Substitutions in a nanobody directed against a bacterial BrnT family toxin

A tryptophan on a strand near the N terminus was the most distinctive residue of the site on the target, a bacterial BrnT family toxin. Nearby lay a phenylalanine from the same strand, an isoleucine and a proline from a helix, and several acidic side chains. All structures and binding effects described here were inferred by computation, and none was measured.

Target sequence: MEFEWDETKRLANLRKHGIDFIDIPVVFEGDIVTVEDDRFNYGEQRFVTFGLLQGRVVAIVHTERGESTRIISARKATKYEQRIYFEQISD

Starting nanobody sequence: EVQLVESGGGLVQPGRSLTLSCAASGSFFRISNMGWYRQAPGKQRELVAAIVGSFKMYADSVKGRFTISRDNAKNSIYLQMNSLRPEDTALYYCARLRGKRGGADYWGQGTQVTVSS

Co-folded model of the target and the binder:
Amino acid sequence: MEFEWDETKRLANLRKHGIDFIDIPVVFEGDIVTVEDDRFNYGEQRFVTFGLLQGRVVAIVHTERGESTRIISARKATKYEQRIYFEQISD
Amino acid sequence: EVQLVESGGGLVQPGRSLTLSCAASGSFFRISNMGWYRQAPGKQRELVAAIVGSFKMYADSVKGRFTISRDNAKNSIYLQMNSLRPEDTALYYCARLRGKRGGADYWGQGTQVTVSS
Repeated sequence: MEFEWDETKRLANLRKHGIDFIDIPVVFEGDIVTVEDDRFNYGEQRFVTFGLLQGRVVAIVHTERGESTRIISARKATKYEQRIYFEQISD
Repeated sequence: EVQLVESGGGLVQPGRSLTLSCAASGSFFRISNMGWYRQAPGKQRELVAAIVGSFKMYADSVKGRFTISRDNAKNSIYLQMNSLRPEDTALYYCARLRGKRGGADYWGQGTQVTVSS
């Protein structure tokens, strides 16, 4: 499984959210909840994946390109999103 | 103590290939998270490829052209650079990635790659 990113966005995301895209692959190894992001017509299918990074729930926006996952952004989950995440992974 | 030594840089024509190598020496025995950065004159240093655990990761600018690999027996990582372009001209650094704090904690001295007609 491979990942890709736009370097300008990686640096901006690190400044804004304190999350480096290089730490994101480990989130996909744990318990995740993935939903389709259909709020806009992107011309490609986008997803939001929730999972744990360093003990915190994060939200990762990504697309799929063949065998590769493109990371678009990552942020801390909101309080509501954290609650939903933990409800979804129990049982 | 950790030393990282890059090699394989040079002057090449557009469309050609190069392989960069990075060897770890000293007491640094396990390379688990490693990256290749590059910096062109007057530009910000950028991460172009990384191995993080079992994952390979690439910046958009090099995806499909560059391939990172690891040989744990030789404590080395490599960057295969195909279809080189003038904008790939830079000093290329091998680095050990820190992970949790982002960025890198050990750097090589760099190897120059120049892509020019």

Residues were numbered sequentially along each chain, not by an antibody scheme. In the starting model, nanobody Lys56, Tyr58 and Asp60 paired backbone to backbone with the target strand at Phe3 and Trp5. Each mutant was compared with the template, meaning the best design up to that point.

F55H decreased predicted affinity. In the template, Phe55 of CDR2 lay against target Met1, Phe3, Pro25 and Glu29, whereas the mutant could not be placed on the target with confidence. Histidine retained a flat ring, but a smaller and more polar one, which probably suited this largely nonpolar patch less well.

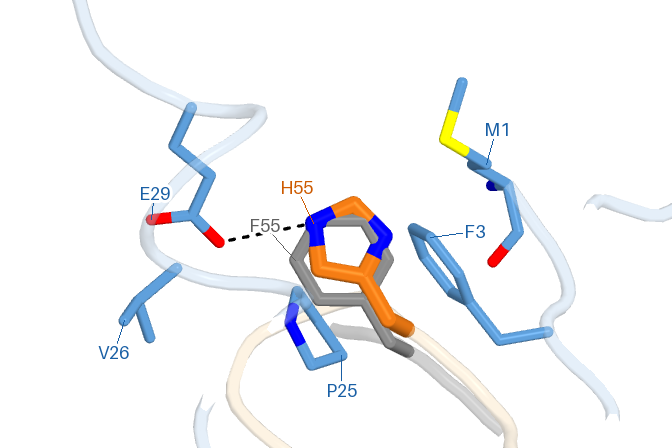
F55H beside target Met1, Phe3, Pro25 and Glu29, with the old side chain in gray, the new one in orange and target residues in blue. Each close-up shows one of several predicted models, with close polar atoms joined by dashes; the text goes by what most predictions agree on, which may be fewer bonds.

With F55L, predicted affinity decreased sharply. No reliable binding geometry emerged, so the contacts of the leucine were unknown. Because leucine is also hydrophobic, the result suggested that the patch around target Phe3 and Pro25 favored the size or flat face of phenylalanine as well as its nonpolar character.

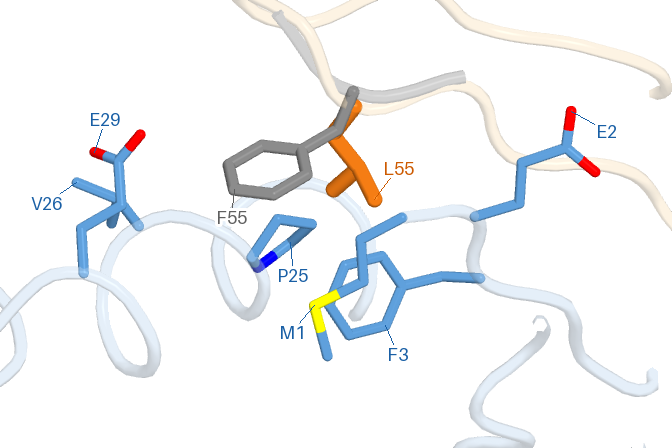
F55L laid onto the template's pose, with target Met1, Phe3, Pro25 and Glu29.

Y58L caused a large decrease in predicted affinity. Nanobody Tyr58 had made backbone hydrogen bonds with target Phe3 and Trp5, and the mutant's position on the target was uncertain. Leucine offers the same backbone groups, so those bonds alone did not explain the loss. The tyrosine side chain may have helped hold the paired strand in place.

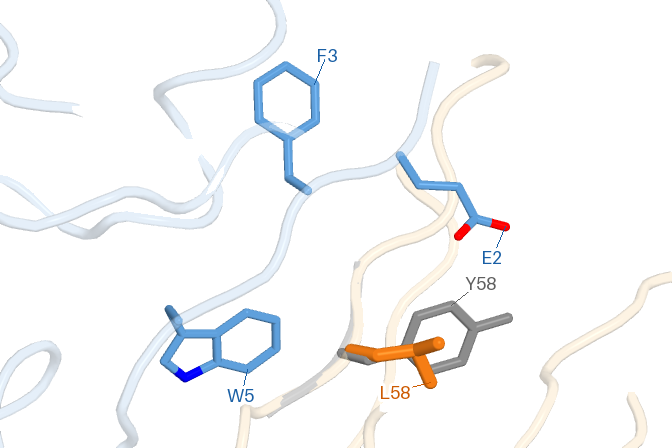
Y58L with target Glu2, Phe3 and Trp5.

Predicted affinity fell steeply with M57V. Nanobody Met57 had touched both Phe3 and Trp5 on the target strand and Ile22 and Pro25 on the target helix. The mutant gave no dependable model of the complex, but valine was plausibly too short to bridge the two elements.

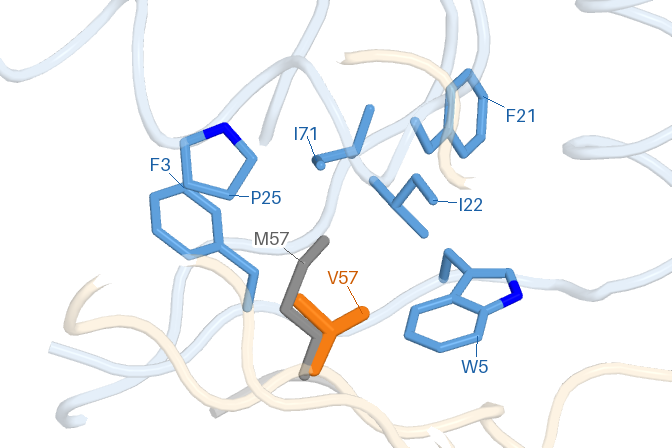
M57V superimposed on the template's pose, among target Phe3, Trp5, Ile22 and Pro25.

The double mutant F55L/M57R showed a large decrease in predicted affinity. It replaced two side chains that had rested on target Phe3 and Pro25, and its binding mode was unresolved. A charged arginine would be costly to bury among nonpolar residues, but F55L alone had already been very damaging, so the effect of M57R could not be separated.

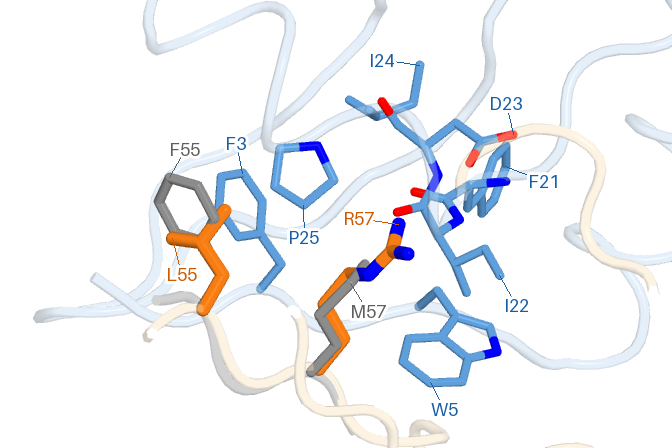
F55L/M57R laid onto the template's pose, with target Phe3, Trp5, Ile22 and Pro25.

M57I greatly decreased predicted affinity. The contacts of methionine with target Phe3, Trp5, Ile22 and Pro25 gave way to an uncertain arrangement. Isoleucine is close to methionine in volume but branches next to the backbone, which suggested that reach and shape mattered here beyond hydrophobic bulk.

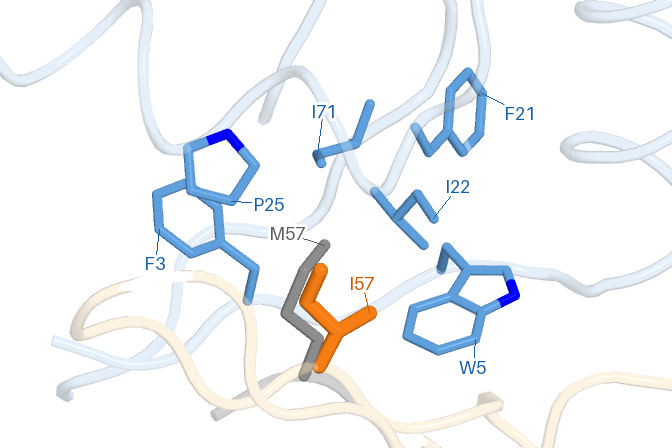
M57I overlaid on the template's pose, near target Phe3, Trp5, Ile22 and Pro25.

For F55M/A59T, predicted affinity decreased markedly. In the template, Phe55 had covered the patch around target Phe3, and Ala59 had sat against target Trp5. The mutant could not be positioned reliably. Loss of the aromatic ring, crowding of the tryptophan by the larger threonine, or both could have been responsible.

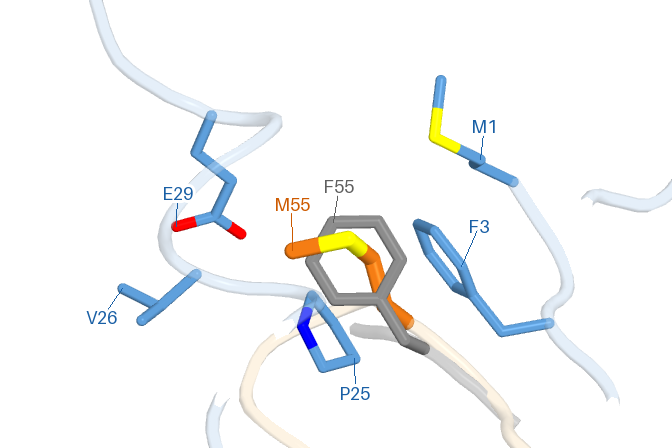
The F55M substitution of F55M/A59T, with target Met1, Phe3, Pro25 and Glu29.

M57L led to a large decrease in predicted affinity, and no trustworthy contacts could be assigned to the leucine. This residue branches one carbon farther out than valine or isoleucine, so branching next to the backbone could not be the whole explanation. Together, the three mutants suggested that the space between target Trp5 and Pro25 favored the long, flexible, unbranched chain of methionine.

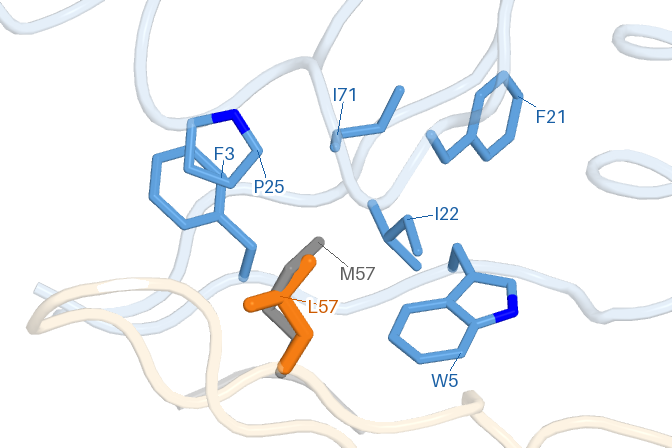
M57L among target Phe3, Trp5, Ile22 and Pro25.

K100Y increased predicted affinity. Lys100, in CDR3 of the nanobody, had only grazed target Gln54, whereas Tyr100 packed against that loop residue. The ring probably offered a broader and less mobile surface than the lysine chain. This mutant became the template.

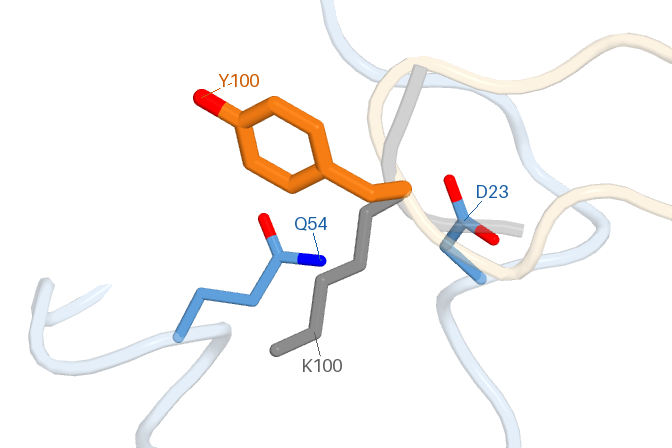
K100Y with target Asp23 and Gln54.

When V52L was introduced, predicted affinity decreased. Val52 of CDR2 had rested on target Pro25, and the leucine mutant had no well-defined placement. Since nanobody Phe55 and Met57 met the same proline, a longer side chain may have crowded a closely fitted cluster.

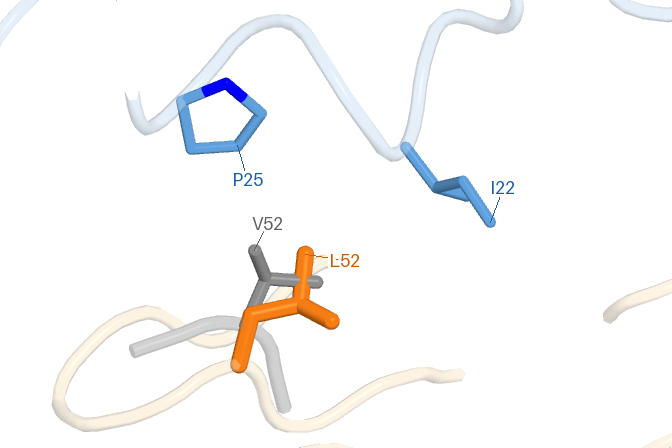
V52L beside target Ile22 and Pro25.

G99I produced a large increase in predicted affinity. Gly99 of CDR3 had made only marginal contact with target Asp23 and Gln54, whereas Ile99 packed against target Ile22. The neighboring nanobody Tyr100 also gained a backbone hydrogen bond to target Asp23 and packing against Asp23 and Val26. The isoleucine thus appeared both to cover nonpolar surface on the helix and to settle the adjoining loop against it. G99I was carried forward with K100Y.

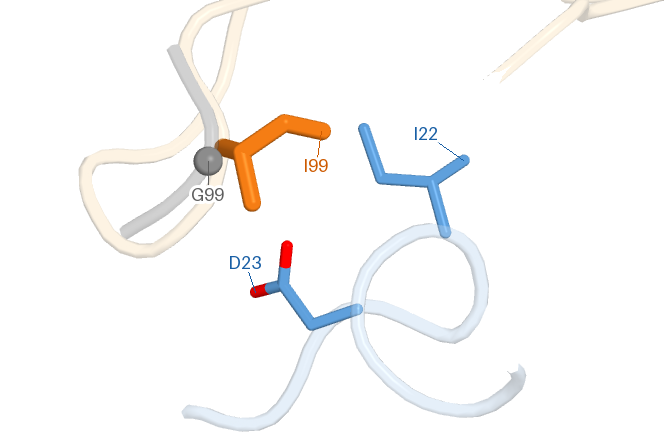
G99I with target Ile22 and Asp23.

Predicted affinity increased with Y100G/R101S. Nanobody Gly100 kept the backbone hydrogen bond to target Asp23 but gave up the tyrosine's packing against target Asp23, Val26, Leu53 and Gln54. Nanobody Arg101 had lacked any stable contact, and Ser101 only brushed target Asp23 and Gln54. Elsewhere in the nanobody, Gly102 gained a backbone hydrogen bond to target Asp23, Ile99 reached target Val26, and Val52 was again in contact with target Pro25. The smaller residues may have let the loop sit closer to the helix, outweighing the lost ring, although neither substitution could be credited alone. Both entered the template.

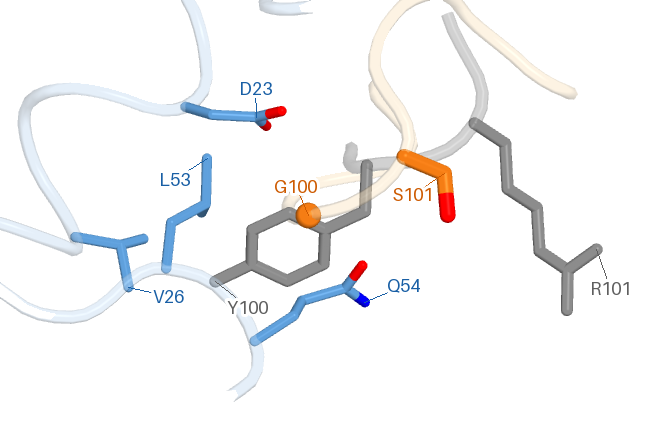
Y100G/R101S with target Asp23, Val26, Leu53 and Gln54.

F55Y/G100T sharply decreased predicted affinity. Nanobody Tyr55 touched the same target residues as the phenylalanine had. Thr100 kept the backbone bond to target Asp23 and added hydrogen bonds and packing with target Gln54. The contacts therefore did not account for the decrease. A poorly accommodated hydroxyl at position 55 or strain from a branched residue in CDR3 was possible, but the two were not tested separately.

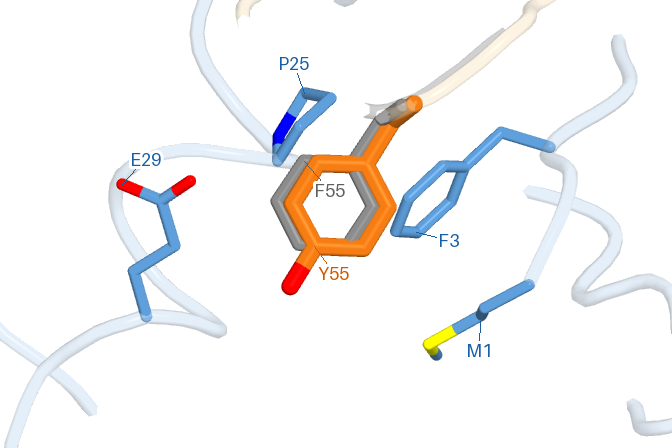
The F55Y substitution of F55Y/G100T, with target Met1, Phe3, Pro25 and Glu29.

With Y58N/G100S came a large decrease in predicted affinity. Nanobody Asn58 preserved the backbone pairing with target Phe3 and Trp5 but lost the packing against target Glu2 that Tyr58 made in this template. Nanobody Ser100 kept the backbone bond to target Asp23 and added a hydrogen bond to target Gln54. Meanwhile, nanobody Val52, Ile99 and Gly102 lost their respective contacts with target Pro25, Val26 and Asp23. The outcome agreed with Y58L in pointing to a role for the tyrosine side chain, though G100S may have contributed.

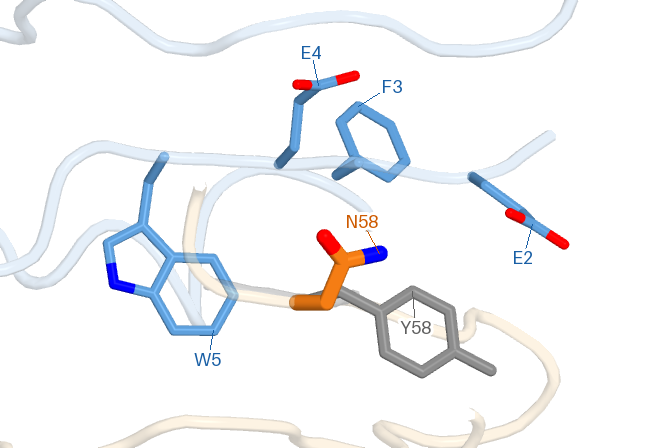
The Y58N substitution of Y58N/G100S, with target Glu2, Phe3, Glu4 and Trp5.

I99R decreased predicted affinity by a wide margin. Nanobody Ile99 had lain against target Ile22 and Val26, whereas Arg99 only skimmed Asp23 and Val26 and formed no salt bridge with the aspartate. The backbone hydrogen bonds from nanobody Gly102 to target Asp23 and from nanobody Gly103 to target Asp20 disappeared, as did the contact of Val52 with target Pro25. As with G99I, the change suggested that a hydrophobic anchor at position 99 held the surrounding loop against the helix.

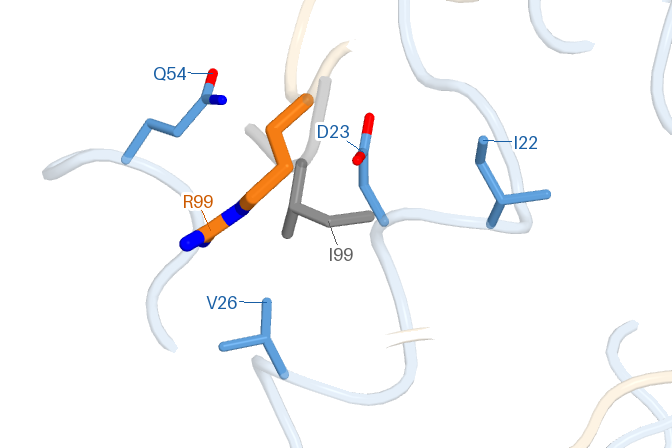
I99R near target Ile22, Asp23, Val26 and Gln54.

G100E left predicted affinity essentially unchanged. Nanobody Glu100 retained the backbone bond to target Asp23, added one to Gln54, and packed against target Val26, Leu53 and Gln54. In exchange, nanobody Ile99 lost contact with target Val26, and Gly102 and Gly103 lost their bonds to target Asp23 and Asp20. The gains and losses apparently cancelled, and the template kept Gly100.

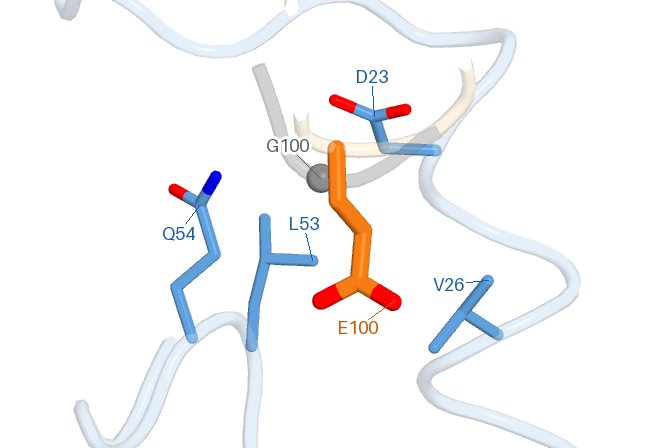
G100E with target Asp23, Val26, Leu53 and Gln54.

The best design of the series carried G99I/K100G/R101S relative to the starting nanobody. Its predicted affinity was far higher than that of the start, and its interface was modelled with confidence.

Final nanobody sequence: EVQLVESGGGLVQPGRSLTLSCAASGSFFRISNMGWYRQAPGKQRELVAAIVGSFKMYADSVKGRFTISRDNAKNSIYLQMNSLRPEDTALYYCARLRIGSGGADYWGQGTQVTVSS

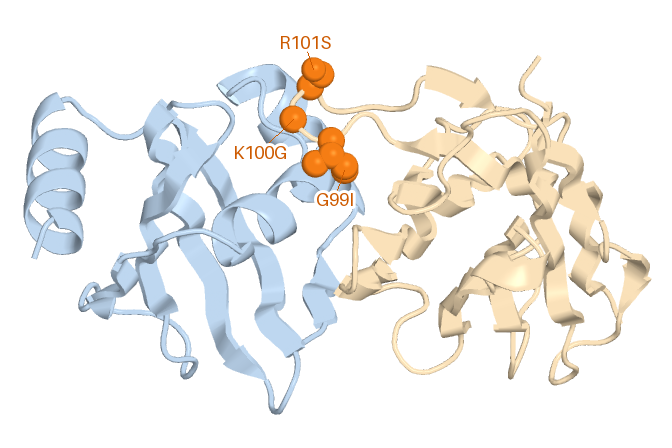
The whole final complex, with the target in pale blue, the nanobody in pale orange and the side chains that differ from the start as orange spheres.

Overall, the predictions favored a binder that paired its backbone with the target strand at Phe3 and Trp5 and filled the nonpolar surface between that strand and the helix. In CDR2, this meant a compact valine at 52, phenylalanine at 55, unbranched methionine at 57 and tyrosine at 58. The framework added packing from Leu47 onto target Trp5 and Arg10, and salt bridges from Asp60 to target Arg70 and from Lys63 to target Glu2, although these positions were not varied.

In CDR3, the predictions favored a hydrophobic isoleucine at 99 against target Ile22 and Val26, followed by small residues whose backbone could hydrogen-bond to target Asp23 and Asp20. Position 100 accepted glutamate about as well as glycine, so extra contacts there brought no assured benefit. The changes to avoid, by these predictions, were histidine or leucine at 55, branched aliphatic residues at 57, loss of the ring at 58, the longer leucine at 52, and glycine or arginine in place of the anchor at 99.